# Tuning a nanobody against ribosomal protein bL21

The surface this nanobody covered on bL21, a protein of the bacterial large ribosomal subunit, was mostly β-strand, with adjoining loops. Lysines and glutamates lay among a few hydrophobic side chains, and the site ran out to the acidic end of the chain.

Target sequence: MYIVFEKDGFQYVADKGDVLKLQKIDVPEGEKIIIDKVLLLKDNDNVEIGKPYIEGVKLEAEVVEHGHDPTIIVYKYKRRKNYRRKKGHRQLYTRVKITNVLREE

Starting nanobody: QVQLVESGGGLVQAGGSLRLSCAASGFTFSRHSMYWYRQAPGKEREWVAAIYSDGGDTRYADSVKGRFTISRDNAKNTVYLQMNSLKPEDTAVYYCNVLVRKRGGPVRNYWGQGTQVTVSA

Computed backbone of the complex, before any changes:
Amino acid sequence: MYIVFEKDGFQYVADKGDVLKLQKIDVPEGEKIIIDKVLLLKDNDNVEIGKPYIEGVKLEAEVVEHGHDPTIIVYKYKRRKNYRRKKGHRQLYTRVKITNVLREE
Amino acid sequence: QVQLVESGGGLVQAGGSLRLSCAASGFTFSRHSMYWYRQAPGKEREWVAAIYSDGGDTRYADSVKGRFTISRDNAKNTVYLQMNSLKPEDTAVYYCNVLVRKRGGPVRNYWGQGTQVTVSA
């Protein structure tokens, strides 16, 4: 099943069961989250397209891990020669697995 | 209307086994992933195992891997937790859990009443 969803202002394309890196979510590993904004679902010949979001559909996802993007090393230069000063910019992330498409009961 | 009813808890010696059951109703069981959680005295509730709706793929907390097995029977609307090689640290109330979205409402966690598992040294 092909899915397009939005989370925190970014759009993602995934298949059900995929693991994706999102901005940090303060939820423990193994716990569930809900993704509210689903733009498109495609299951073989069945396509649902939102305006902009599909009403009645949410995604269930599981937190797989929390982490940091690699430290971004910013080199500062002096006019006479190159100096290297390590400056880090950390981007916290949460990997999630898309585990289910929840419809209204 | 969503109901989850756990059973099968009890007192067992370390190294023993128990099989928990959770009878579910009020939602389309086969379309929902099912979860086991546990809560030991004085601790927060923690995730133990999951069985997904899509062919029964499973996942376990590190503390129970290789000892516990989650399974489901969609014909009986029931999820199971086979607990082998039990340890005193497995002592907890065990809860069945599901996320369901009712018509006109938000997605909500539903919990059973829990079943006590006590593992004696």

All structures and binding changes here were computed, not measured in the lab. Residues are numbered sequentially along each chain, not by an antibody scheme. Each step mutated the best design so far, called the parent.

## Step 1: Tyr52Arg and Ser53Thr

For the Tyr52Arg/Ser53Thr variant, the interface was predicted to bind no differently. In CDR2, arginine still packed against the target's Lys97 and Thr99, but lost the hydrogen bond to Glu62 and brought positive charge near that lysine. Threonine gave up serine's hydrogen bond to the target's Asn100. Apparently neither bond was essential, and the parent stayed.

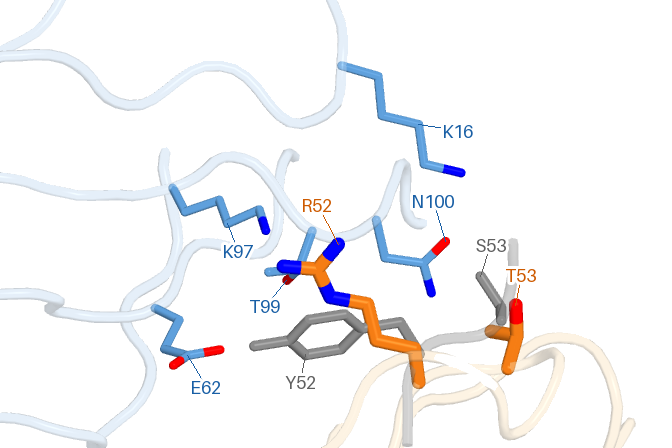
Tyr52Arg and Ser53Thr beside target Glu62, Lys97, Thr99 and Asn100, with old side chains gray, new ones orange and target residues blue. These views use one predicted model apiece and draw its polar contacts as dashes; only those that persist from model to model count as bonds in the text.

## Step 2: Arg31Lys and Tyr35Phe

Predicted affinity for the Arg31Lys/Tyr35Phe variant fell sharply, and no reliable complex emerged. In CDR1, Arg31 had a backbone hydrogen bond to the target's Asn100, while Tyr35 lay against Lys32 and hydrogen-bonded to Glu60. Losing the tyrosine hydroxyl was a plausible cause, though the two mutations were not separated.

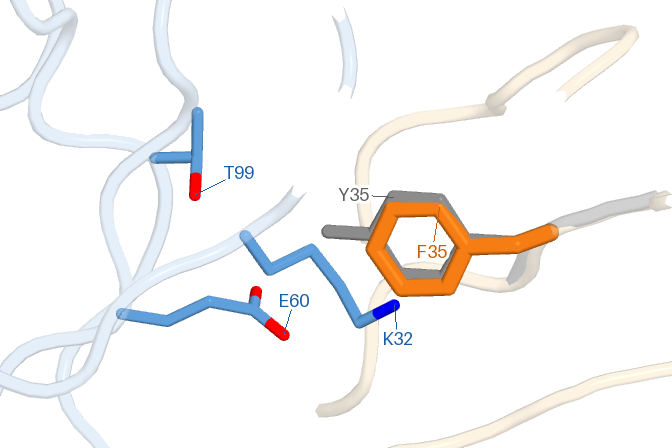
Tyr35Phe laid onto the parent's pose, near target Lys32, Glu60 and Thr99.

## Step 3: Leu99Ile

Frankly, the Leu99Ile mutant looked like a wash in the prediction. This CDR3 side chain kept its packing against the target's Lys32 and Glu60 and added Ile34, while the binder's Ser33 switched from Glu60 to the target's Thr99 backbone. Rearranging the same hydrophobic bulk seemed to gain nothing, so leucine stayed.

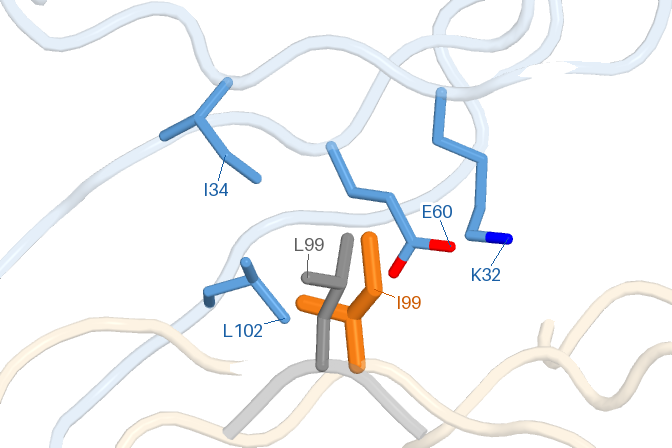
Leu99Ile among target Lys32, Ile34, Glu60 and Leu102.

## Step 4: Tyr35Leu and Arg59Lys

Once Tyr35Leu and Arg59Lys were in the sequence, expected affinity was far lower, with no dependable pose. Leucine could not supply tyrosine's hydrogen bond to the target's Glu60, and lysine may have disturbed CDR2's salt bridge to Glu62. Suspicion again fell on Tyr35, without isolating it.

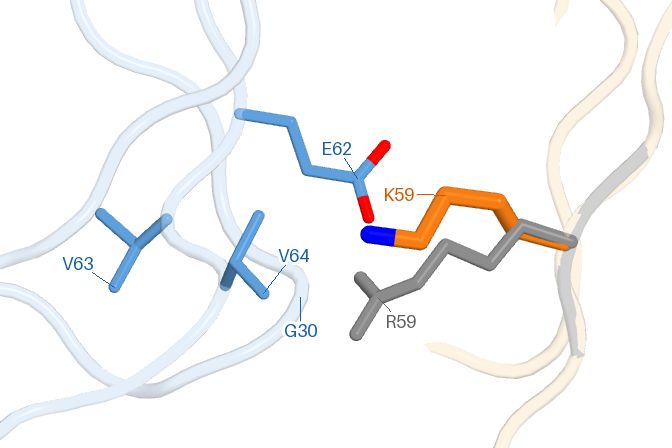
Arg59Lys laid onto the parent's pose, near target Glu62, Val63 and Val64.

## Step 5: Leu99Tyr

With Leu99Tyr, the modelled complex was much less stable and could not be placed with confidence. Leucine had sat against the target's Lys32 and Glu60, where an aromatic ring probably had too little room.

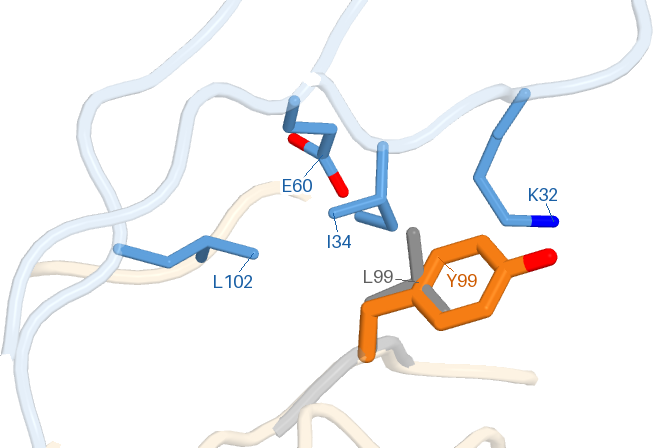
Leu99Tyr laid onto the parent's pose, among target Lys32, Ile34, Glu60 and Leu102.

## Step 6: Ser33Asn and Asp57Glu

Carrying Ser33Asn and Asp57Glu, the binder outperformed the parent in the prediction. In CDR1, serine had hydrogen-bonded to the target's Glu60, whereas the longer asparagine amide engaged both Glu60 and Thr99. In CDR2, aspartate had only grazed the target's Lys97, and glutamate reached far enough for a salt bridge. The binder's Ser53 and Arg103 lost hydrogen bonds, but the pair of mutations was carried forward.

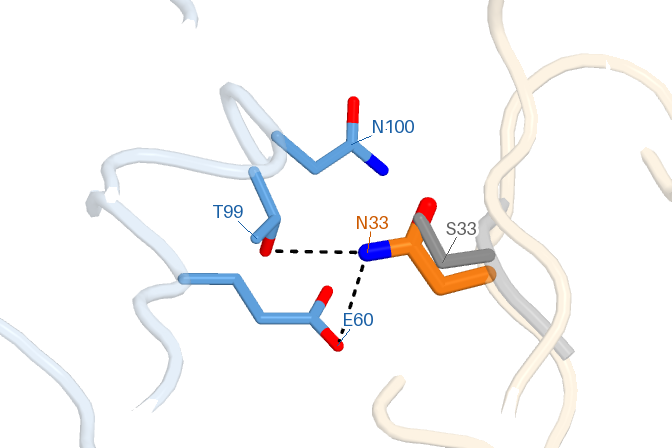
Ser33Asn beside target Glu60, Thr99 and Asn100.

## Step 7: Tyr52Glu

The Tyr52Glu interface was computed to bind about as well as the parent's. Glutamate kept the packing on the target's Thr99 and exchanged the Glu62 hydrogen bond for a salt bridge to Lys97, while the binder's Asn33 let go of Glu60. Gains and losses may have cancelled, and tyrosine was retained.

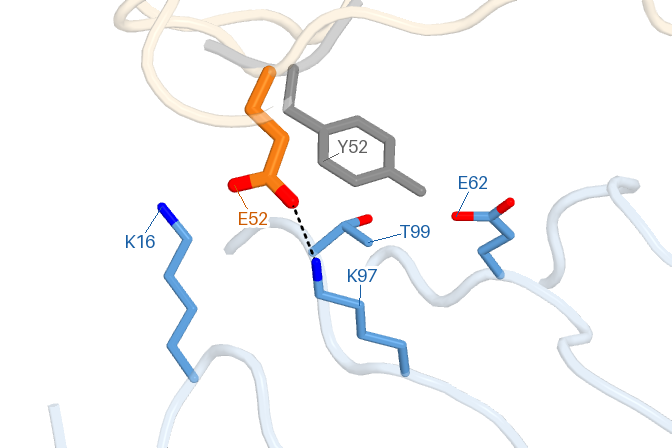
Tyr52Glu near target Lys16, Glu62, Lys97 and Thr99.

## Step 8: Asn109Leu

Predicted affinity for Asn109Leu dropped steeply, leaving no trustworthy pose. In the parent, this CDR3 asparagine hydrogen-bonded to the target's Lys32. Leucine is similar in size but cannot accept that bond, suggesting that the lysine needed a polar partner here.

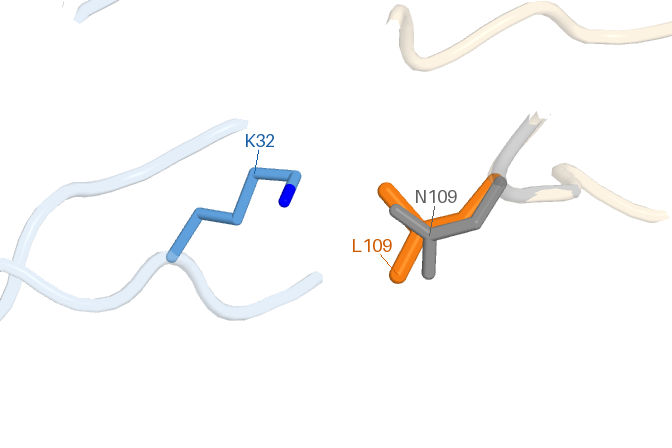
Asn109Leu laid onto the parent's pose, beside target Lys32.

## Step 9: Glu57Gln

The Glu57Gln mutant looked, by prediction, much like its parent. The salt bridge to the target's Lys97 became a hydrogen bond, so the charge itself appeared dispensable. Glutamate remained.

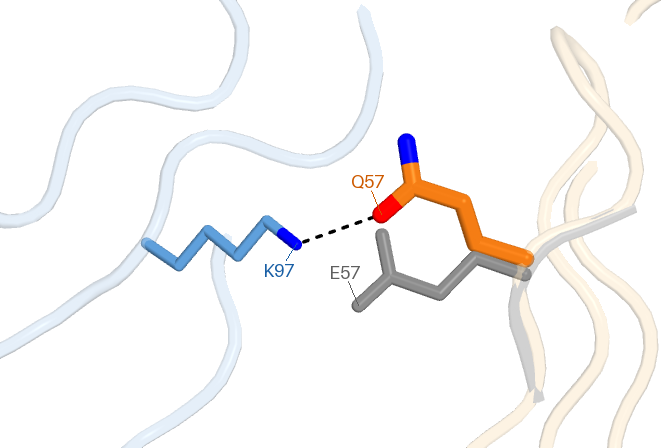
Glu57Gln beside target Lys97.

## Step 10: Tyr52Trp and Leu99Tyr

With Tyr52Trp and Leu99Tyr in place, expected affinity was much lower and the binding mode uncertain. Tyr52 had contacted the target's Glu62 and Thr99, and the binder's Leu99 had touched Lys32, Ile34 and Glu60. Leu99Tyr alone had done similar damage, so little could be learned about tryptophan.

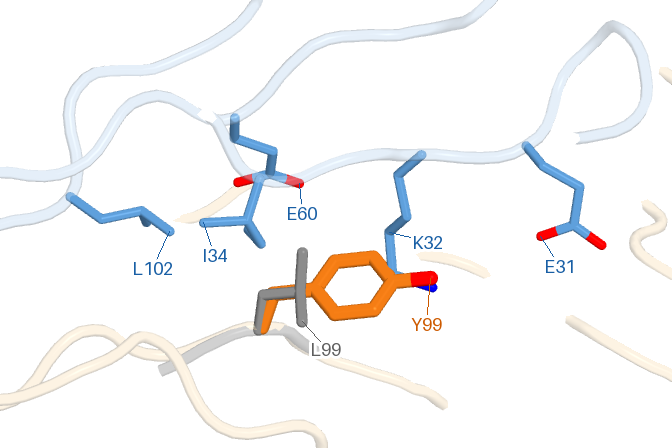
Leu99Tyr laid onto the parent's pose, among target Glu31, Lys32, Ile34, Glu60 and Leu102.

## Step 11: Leu99Glu and Arg103Lys

When the binder acquired Leu99Glu and Arg103Lys, the predicted complex became far less stable, with no convincing pose. The binder's Arg103 had merely brushed the target's Glu104 and Glu105. The likelier cause, though untested alone, was a carboxylate at position 99, crowded against the target's Glu60 and hydrophobic Ile34.

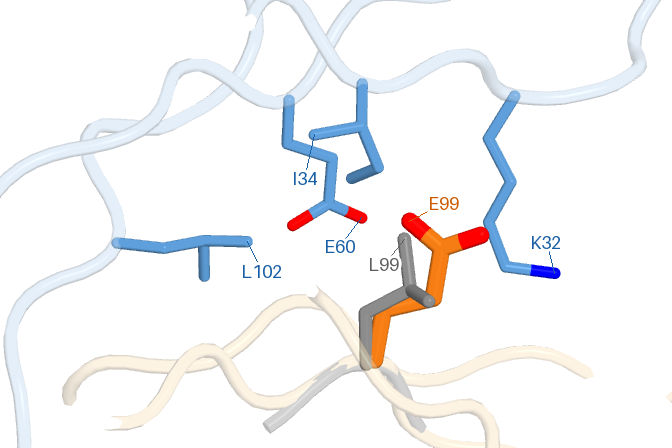
Leu99Glu laid onto the parent's pose, among target Lys32, Ile34, Glu60 and Leu102.

## Step 12: Phe27Glu

With Phe27Glu, the binder fell well short of the parent in the prediction and had no reliable placement. The CDR1 ring had rested against the target's terminal Glu105. Glutamate presumably repelled that residue, and losing the ring may also have unsettled the loop.

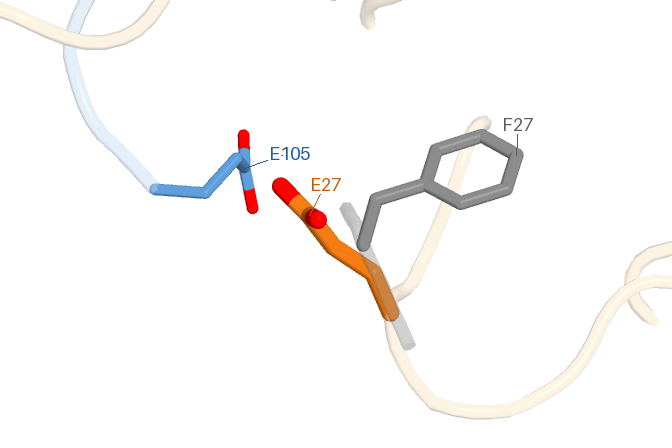
Phe27Glu laid onto the parent's pose, beside target Glu105.

## Step 13: Leu99Ala

For Leu99Ala, the interface was predicted to bind better. Alanine kept only the contact with the target's Lys32, giving up Ile34 and Glu60. In the framework, Trp47 gained packing against the target's Glu31, while Tyr37 lost its hydrogen bonds to Glu31 and Lys32. The binder's Arg103 regained a backbone hydrogen bond to Glu105. Removing bulk may have let the surfaces settle together more comfortably, and this variant became the parent.

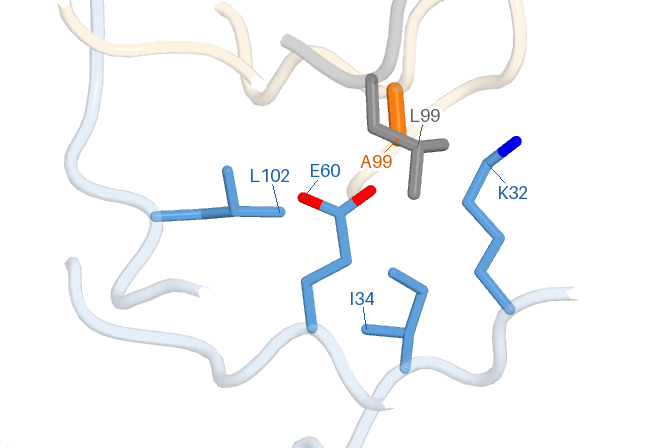
Leu99Ala among target Lys32, Ile34, Glu60 and Leu102.

## Step 14: Asn97Glu

Predicted affinity for Asn97Glu stayed about the same. This CDR3 residue's hydrogen bond to the target's Lys32 became a salt bridge, but the binder's Asn33 lost its bond to Glu60. Either polar partner seemed to satisfy the lysine, and asparagine was kept.

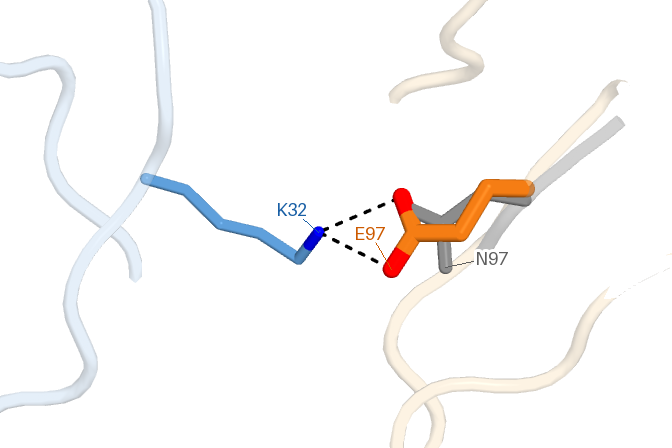
Asn97Glu beside target Lys32.

## Step 15: Ala99Ile

The Ala99Ile mutant looked like a long step backward in the prediction. Isoleucine restored packing against the target's Ile34 and Glu60, but the binder's Tyr35 no longer packed against Glu60, nor Trp47 against Glu31. Isoleucine had matched leucine earlier, so this fitted the idea that both were too bulky.

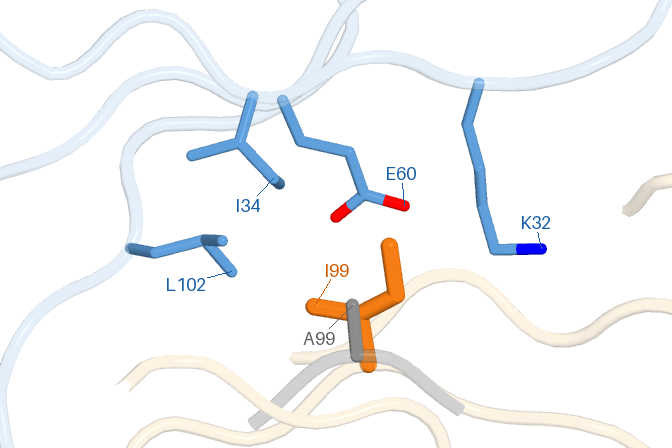
Ala99Ile among target Lys32, Ile34, Glu60 and Leu102.

## Step 16: Glu57Asp and Lys102Arg

Once Glu57Asp and Lys102Arg were introduced, expected affinity was essentially unchanged, and neither was kept. Aspartate lost the salt bridge to the target's Lys97, while the CDR3 arginine, like the lysine before it, only skimmed the acidic tail. This hinted that Asn33 had mattered more in step 6, although it was never tested alone.

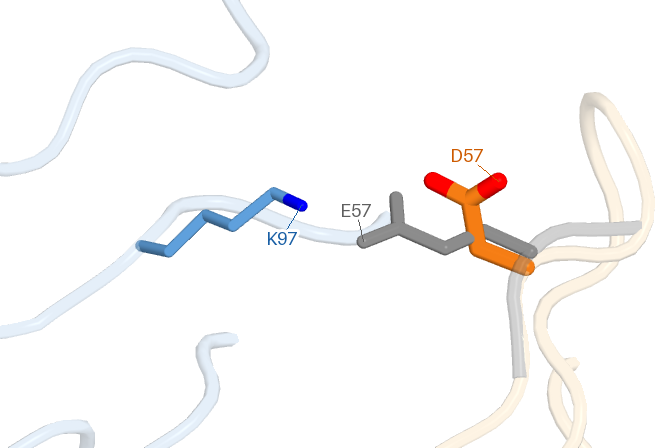
Glu57Asp beside target Lys97.

## Step 17: Arg101Leu

With Arg101Leu, the modelled complex was more stable. The CDR3 arginine had formed a salt bridge to the target's Glu104 and a hydrogen bond to the Gly56 backbone, but sat close to the like-charged Lys58. Leucine gave up those polar contacts, kept the backbone bond to Glu105, and extended the packing to the target's Val57, Leu102 and Arg103. Broader packing and relief of repulsion probably outweighed the losses, and the mutation was kept.

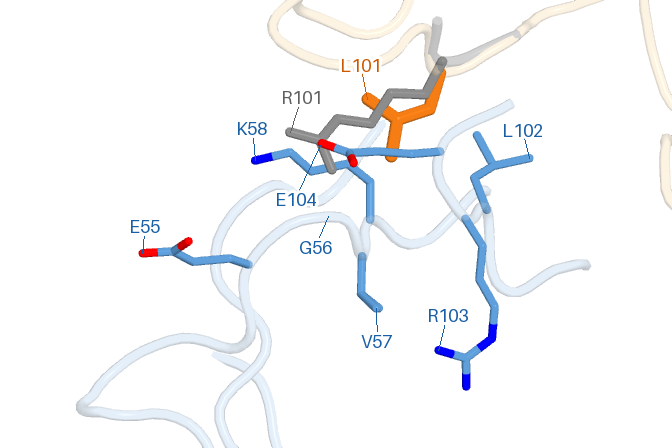
Arg101Leu among target Gly56, Val57, Lys58, Leu102, Arg103 and Glu104.

## What bL21 wants from a binder

The best design combined Ser33Asn, Asp57Glu, Leu99Ala and Arg101Leu. Its interface was modelled with confidence, and its predicted binding was far better than that of the starting nanobody.

Final sequence: QVQLVESGGGLVQAGGSLRLSCAASGFTFSRHNMYWYRQAPGKEREWVAAIYSDGGETRYADSVKGRFTISRDNAKNTVYLQMNSLKPEDTAVYYCNVAVLKRGGPVRNYWGQGTQVTVSA

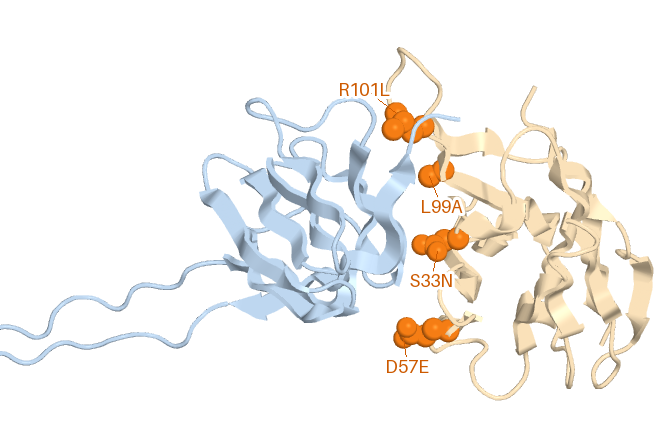
The final complex, with the target pale blue, the binder pale orange and the side chains that differ from the start as orange spheres.

The predictions favored polar partners around the target's Lys32 and Glu60. Binder Asn109 and either asparagine or glutamate at 97 served the lysine. Tyr35 and Asn33 served the glutamate, though the evidence for both came from paired mutations. Beside them, binder position 99 did best as a small alanine. Toward the end of the target chain, the predictions favored leucine at binder position 101, lying across the target's Val57, Lys58 and Leu102, and phenylalanine at 27 against Glu105. CDR2 positions 52, 53 and 57 were more forgiving, and new salt bridges alone brought no clear predicted gain.

The predictions argued against bulk, and probably negative charge, at binder position 99, against an acid at 27 or a hydrophobic side chain at 109, and tentatively against removing the Tyr35 hydroxyl.